Interviewer: The target is a NIPSNAP family protein from Microbacterium: MITIHLRYRIDVAAIDSFVEYAERWMKIIPRFGGTHHGYFLPAEGDSDEAFALFSFPSLAEYERYREASLVDPDSVEAYELAQRTRCIVRYERRIQRPLLPRP

The starting binder is a nanobody: QVQLVESGGGLVQSGDSLRLSCTASGRIFGIIKVGWYRQAPGKRRELVADILHGTRITYADSVKGRFTISRDNTKDTVYLQMNSLKPEDTAVYYCNAFNKDEWKFYWGKGTQVTVSS

Modelled complex:
Amino acid sequence: MITIHLRYRIDVAAIDSFVEYAERWMKIIPRFGGTHHGYFLPAEGDSDEAFALFSFPSLAEYERYREASLVDPDSVEAYELAQRTRCIVRYERRIQRPLLPRP
Amino acid sequence: QVQLVESGGGLVQSGDSLRLSCTASGRIFGIIKVGWYRQAPGKRRELVADILHGTRITYADSVKGRFTISRDNTKDTVYLQMNSLKPEDTAVYYCNAFNKDEWKFYWGKGTQVTVSS
Repeated sequence: MITIHLRYRIDVAAIDSFVEYAERWMKIIPRFGGTHHGYFLPAEGDSDEAFALFSFPSLAEYERYREASLVDPDSVEAYELAQRTRCIVRYERRIQRPLLPRP
Repeated sequence: QVQLVESGGGLVQSGDSLRLSCTASGRIFGIIKVGWYRQAPGKRRELVADILHGTRITYADSVKGRFTISRDNTKDTVYLQMNSLKPEDTAVYYCNAFNKDEWKFYWGKGTQVTVSS
């Protein structure tokens, strides 16, 4: 199990577009066998910082998702939405092992 | 930083052939996927054909056996040969490229293809 941690710098003027981008990916990731843990939007502090977390069973499955998304209509539209609106100024991506609370 | 220019669209009759061209310029290093999408009025934009990693060709089911994608790397050009055209093929055809280093799609302005019955 691996978790992808995305840290975004967003254009605050385009936050509604970023919210739509996030809602699309929360639906798309499960179709590829991932688990989406949500987006975390600015509330207090830095007004332009957001995070997202999602997991895949392995690096190999994550890479298969990445390639498949390049031809998936919903994924292509989501990539294009971010490009057209410029809601994401830049991002950082890390891959980590999850350490989760016991049930 | 990548410009895509389509050409070769037009009005043709059912059963005719047409060849589209798309020439790329600018920072084309890092492009791993090139191809064609189309959009008819009131419809969602759909993949027609692409070349991934220079070797994996994908066609939409509706065009298999009729359309052929190819490329000429010496001219930074990708072609779509469209044979046995049908009125259902009427759409704006967009060239598309994906740059892996940027994780970014580039689109041309599109070229109209109209197939009369």

Where do they meet?

Designer: Every structure here is computed, so each effect on binding is a prediction, not a measurement. The site is helical, with target Leu70, Val76 and Tyr79 offering hydrophobic surface among acidic residues such as Glu67, Glu77 and Glu80. Numbering the nanobody sequentially, its CDR3 residues Phe98, Trp103 and Phe105 gather around target Leu70. CDR2 meets Glu67, while framework Arg44 and Arg45 form salt bridges to the target.

Interviewer: Would you keep a binder mutant with Phe29 to Ser, Thr58 to Asn and Asp101 to Glu?

Designer: Keep it; predicted binding improves, making it the current lead. None of these positions holds a steady target contact before or after. Binder His53 gains packing against target Glu67, but the contacts don't reveal which edit helps.

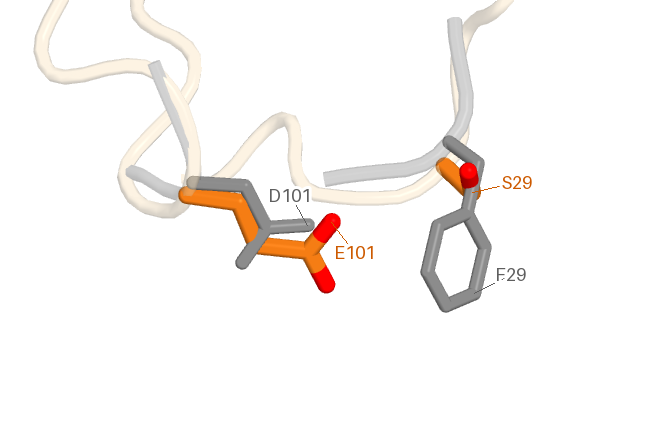
Phe29 to Ser and Asp101 to Glu, with old side chains gray and new ones orange; target residues, blue in other close-ups, are too distant to appear. In every panel, a dashed line is a polar contact in that particular model; the text follows the consensus of the predictions, so the two can differ.

Interviewer: After Asp50 to Arg, Lys100 to Phe and Phe105 to Gly, how does the binder compare with the current lead?

Designer: It is predicted to bind far worse, and can't be placed reliably on the target. Binder Asp50 and Lys100 only graze the surface, whereas Phe105 rests against target Leu70, Val76 and Tyr79. Losing that ring is a plausible cause, though the other edits may contribute.

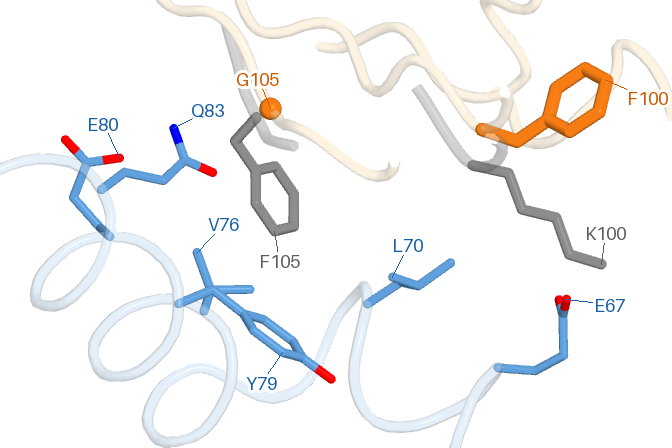
Phe105 to Gly and Lys100 to Phe, overlaid on the lead's pose beside target Glu67, Leu70, Val76 and Tyr79.

Interviewer: Does the Lys104 to Phe mutant retain less affinity than the current lead?

Designer: No, it is predicted to hold more, and it becomes the current lead. Both side chains lie against target Gln83. A flat ring may cover the glutamine better than a flexible, charged lysine does.

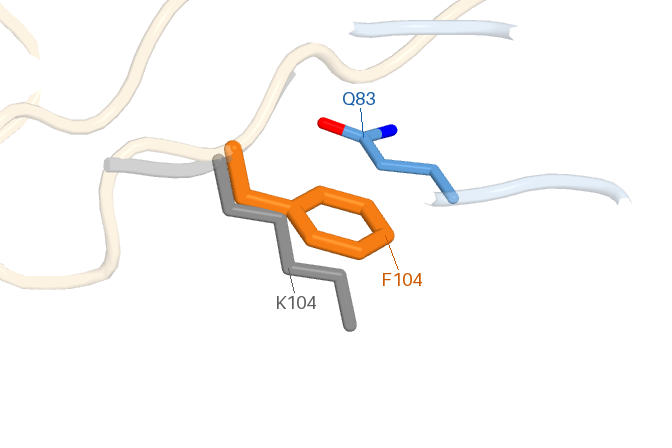
Lys104 to Phe beside target Gln83.

Interviewer: How do Lys33 to Gln, His53 to Arg and Asn99 to Arg affect the favorability of binding?

Designer: It goes up in the prediction, and all three join the current lead. Binder Arg53 replaces histidine's hydrogen bond to target Glu67 with a salt bridge, a natural match for a carboxylate. Binder Gln33 keeps target Leu70 but lets go of Val71, and position 99 still has no steady contact. Elsewhere, binder Ile32 and Tyr37 gain packing on target Leu70 and Val76 respectively. Binder Arg44 loses its bridges to target Asp74 and Glu77, with Arg45 taking over the latter. No single edit can claim the gain.

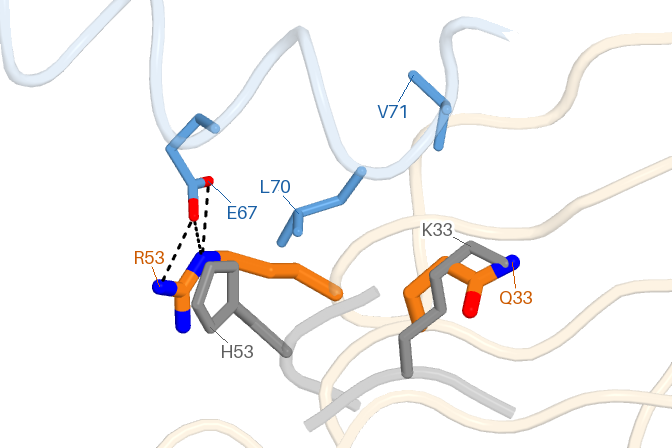
Lys33 to Gln and His53 to Arg with target Glu67, Leu70 and Val71.

Interviewer: Does Glu102 to Asp leave binding unchanged?

Designer: No, predicted binding drops sharply, and no dependable pose emerges. Binder Glu102 has no lasting target contact, so the contacts don't explain this. The shorter side chain might alter the shape of CDR3.

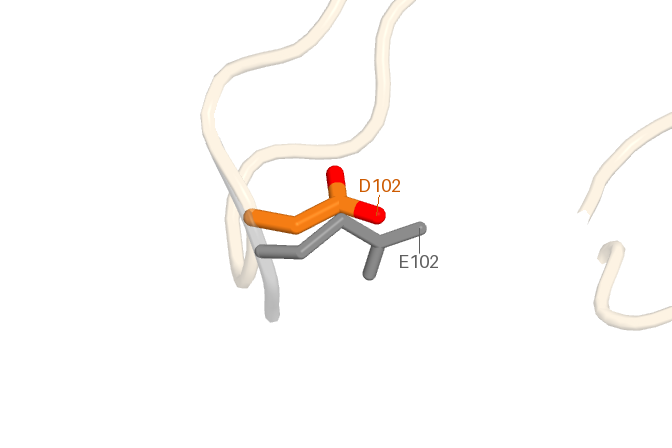
Glu102 to Asp overlaid on the lead's pose, with no target residue near enough to draw.

Interviewer: Would you keep or drop Asn96 to Met?

Designer: Drop it; modelled binding suffers. Binder Asn96 just brushes target Val76, and methionine finds no steady partner. Among other rearrangements, binder Ile32 loses target Leu70 and binder Leu47 loses target Pro73, suggesting that the longer side chain disturbs packing indirectly.

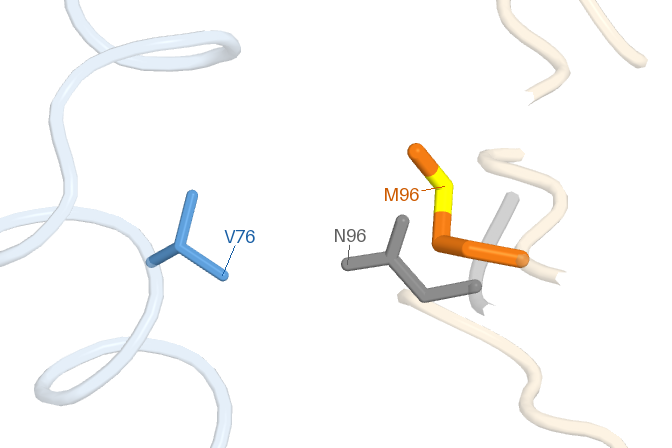
Asn96 to Met near target Val76.

Interviewer: With Trp103, Phe104 and Phe105 each changed to Tyr, how does the mutant compare?

Designer: It is predicted to bind far worse than the current lead. Binder Tyr103 keeps target Arg66 and Tyr79 as neighbors, but lacks tryptophan's packing on Leu70 and hydrogen bond to Tyr79. Binder Tyr104 still meets target Gln83, and Tyr105 even adds a hydrogen bond to the backbone of target Leu70. Staying aromatic appears insufficient, though the three effects can't be separated.

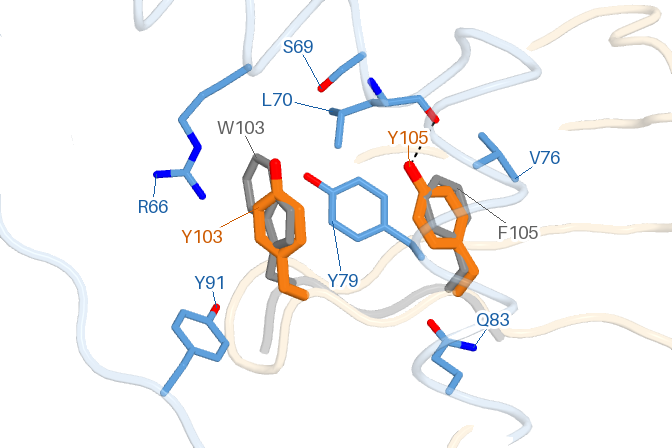
Phe105 to Tyr and Trp103 to Tyr among target Arg66, Leu70, Val76, Tyr79 and Gln83.

Interviewer: Does a mutant with Leu52 to Gln, Asn58 to His and Asn96 to Phe retain less affinity?

Designer: Yes, much less by prediction. Binder Leu52 covers target Leu70 and Val71, while polar glutamine scarcely reaches Val71. Positions 58 and 96 lose their faint contacts too. Giving up hydrophobic cover probably contributes, and extra bulk at 96 may hurt again.

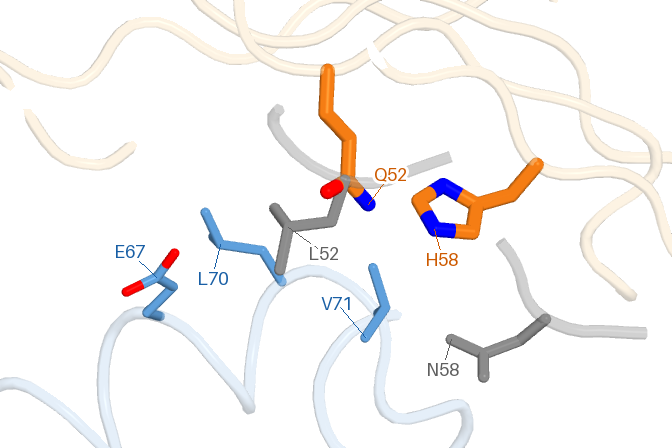
Leu52 to Gln and Asn58 to His with target Glu67, Leu70 and Val71.

Interviewer: What does Phe104 to Leu do to the favorability of binding?

Designer: Computed favorability goes down. Leucine still touches target Gln83, so the partner alone doesn't explain it. With phenylalanine ahead of both lysine and leucine, I infer that its broad, flat face matters beyond simple hydrophobicity.

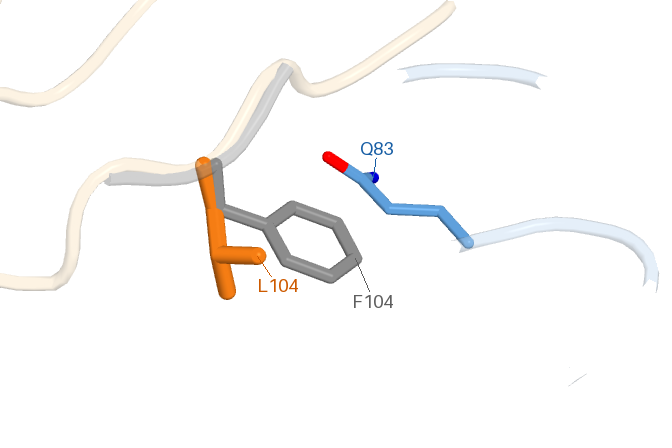
Phe104 to Leu beside target Gln83.

Interviewer: Is binding unchanged by Gly30 to Asn, Arg53 to Asn and Phe104 to Met?

Designer: No, it is expected to fall a long way. Binder Asn53 offers target Glu67 a neutral hydrogen bond in place of arginine's salt bridge and packing. Binder Met104 meets target Gln83 without a ring, and position 30 remains without a steady contact. The lost charge and the lost ring could both count.

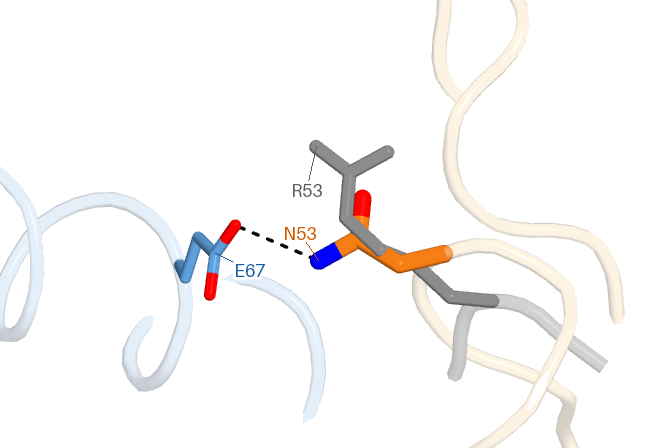
Arg53 to Asn beside target Glu67.

Interviewer: Would you keep Leu52 to Tyr, Arg53 to Asn and Phe105 to Tyr?

Designer: Drop them; predicted binding suffers badly, and the pose is too uncertain to read new contacts. The edits alter two side chains that cover target Leu70 and remove the charge facing Glu67, so several causes are possible.

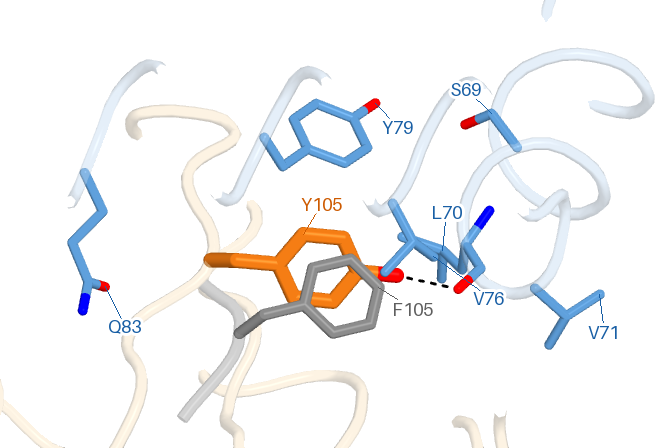
Phe105 to Tyr with target Leu70, Val76, Tyr79 and Gln83.

Interviewer: Following Asp50 to Asn, Arg53 to Gly and Phe104 to Gln, how does the binder compare with the current lead?

Designer: It binds far worse in the model. Glycine gives up arginine's hold on target Glu67, and a new bridge from binder Arg56 apparently can't offset the combined changes. Binder Asn50 and Leu52 both loosen from target Val71, while Gln104 stays against target Gln83.

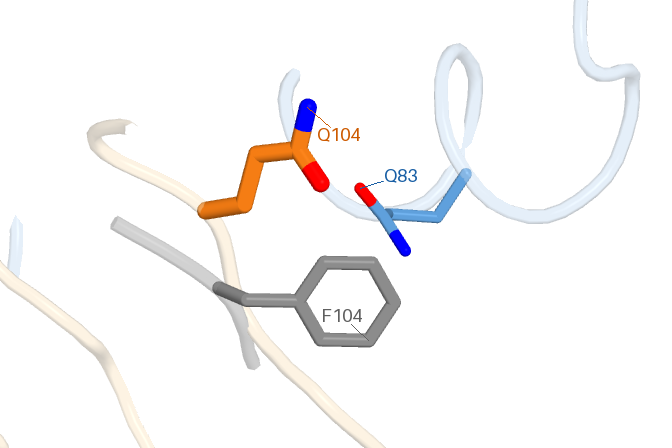
Phe104 to Gln beside target Gln83.

Interviewer: Is less affinity retained with Asp50 to Ile, Phe98 to Ser and Phe104 to Ser?

Designer: Yes, predicted affinity is far lower. The small serines lose the rings' contacts with target Leu70 and Gln83, and binder position 50 trades packing on target Val71 for a glancing touch on Leu70. The binder also shifts, consistent with those rings helping to seat it.

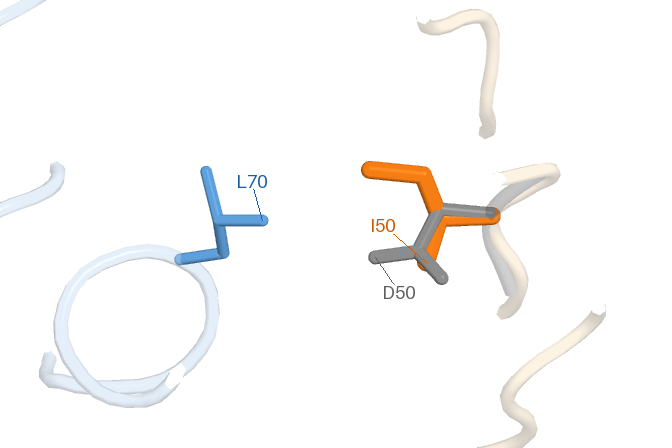
Asp50 to Ile near target Leu70, with the lead overlaid on the mutant's pose.

Interviewer: How is favorability affected by Gln33 to Lys, Arg53 to His and Phe104 to Met?

Designer: It drops steeply in the prediction. Binder Lys33 and Met104 keep their respective target partners, Leu70 and Gln83, but His53 returns to a hydrogen bond with target Glu67. Binder Arg45 also loses its bridges to target Glu77 and Glu80, although Arg44 picks up Glu77. Weaker charge pairing may compound the loss of the ring at 104.

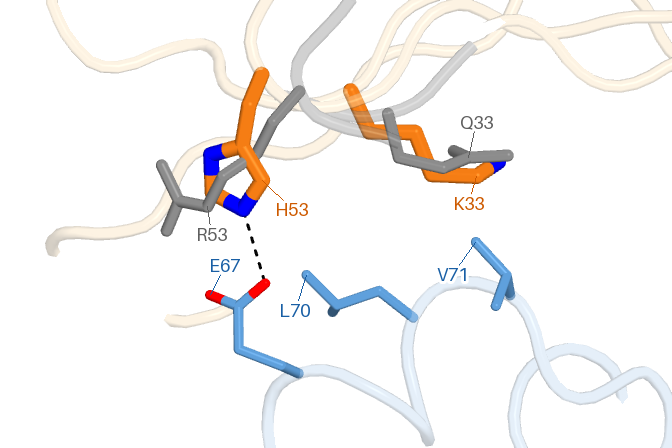
Gln33 to Lys and Arg53 to His with target Glu67, Leu70 and Val71.

Interviewer: Do Ile32 to Asp, Arg53 to Tyr and Phe105 to Tyr leave binding as it is?

Designer: No, computed binding is much weaker, with no trustworthy placement. Binder Ile32 normally rests on target Leu70, where a carboxylate should fit poorly, and tyrosine at 53 can't form a salt bridge with target Glu67. The share due to position 105 is unresolved here.

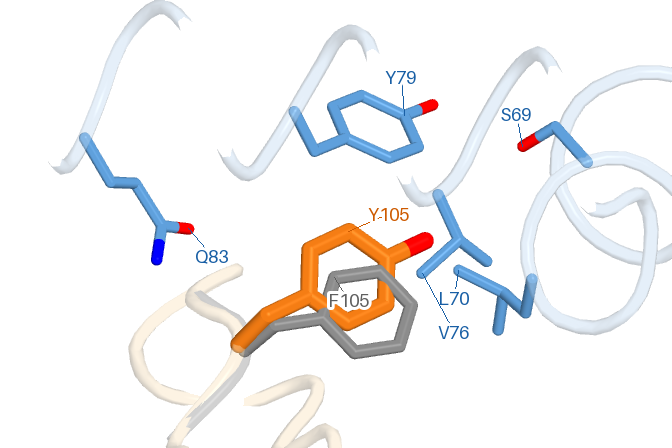
Phe105 to Tyr overlaid on the lead's pose near target Leu70, Val76, Tyr79 and Gln83.

Interviewer: Would you keep Phe105 to Tyr on its own?

Designer: Drop it; one added hydroxyl greatly weakens predicted binding and leaves the pose uncertain. Phenylalanine sits among target Leu70, Val76 and Tyr79, where a hydroxyl may be costly to fit and to strip of water. The triple-tyrosine mutant finds it a hydrogen bond, yet also fares badly. This edit could therefore explain much of the loss in the earlier mutants carrying it.

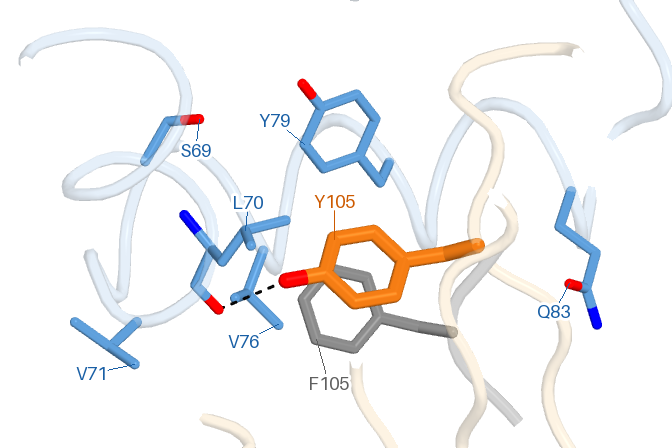
Phe105 to Tyr among target Ser69, Leu70, Val71, Val76, Tyr79 and Gln83.

Interviewer: How does a mutant with Arg53 to Lys, Phe98 to Arg and Phe105 to Ile compare with the current lead?

Designer: It is predicted to bind far worse, in a shifted pose. Binder Lys53 preserves the bridge to target Glu67, and Arg98 lies against target Leu70 and Tyr79 while hydrogen bonding to the Leu70 backbone. Binder Ile105, however, loses target Leu70 and Val76. That thinner packing is a likely contributor, though it isn't isolated.

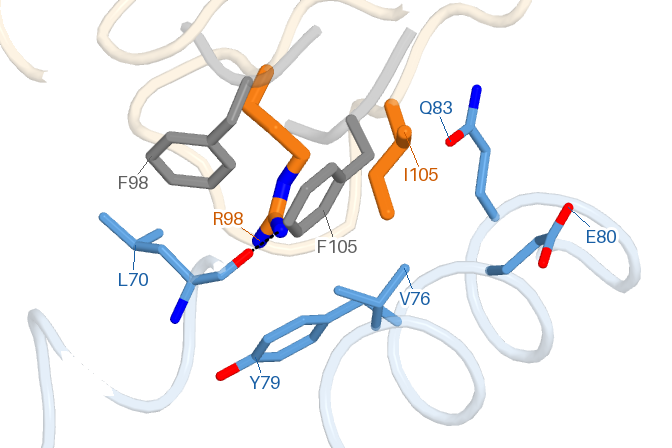
Phe105 to Ile and Phe98 to Arg with target Leu70, Val76, Tyr79, Glu80 and Gln83.

Interviewer: Which design comes out best overall?

Designer: The current lead, which is predicted to bind far better than the start. It carries Phe29 to Ser, Lys33 to Gln, His53 to Arg, Thr58 to Asn, Asn99 to Arg, Asp101 to Glu and Lys104 to Phe.

Its sequence is: QVQLVESGGGLVQSGDSLRLSCTASGRISGIIQVGWYRQAPGKRRELVADILRGTRINYADSVKGRFTISRDNTKDTVYLQMNSLKPEDTAVYYCNAFRKEEWFFYWGKGTQVTVSS

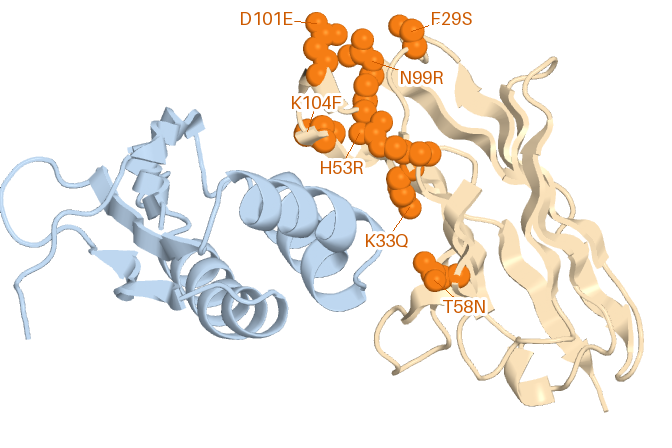
The final complex, with the target pale blue, the binder pale orange and side chains that differ from the start as orange spheres.

Interviewer: What does this target want from a binder?

Designer: The predictions favor close hydrophobic cover over target Leu70, Val71, Val76 and Tyr79, supplied chiefly by binder Ile32, Leu52, Phe98, Trp103 and Phe105, with framework Tyr37 and Trp107 alongside. Single edits support phenylalanine at 105 over tyrosine, and phenylalanine at 104, facing target Gln83, over lysine or leucine.

Around that patch, they favor positive side chains opposite the acids: binder Arg53 at target Glu67, and binder Arg45 at target Glu77 and Glu80. That evidence is less direct, coming from combined edits and modelled contacts. They disfavor shrinking the CDR3 rings or making the hydrophobic cover more polar. They also favor leaving binder Asn96 and Glu102 alone, since even residues with little or no target contact can matter to predicted binding.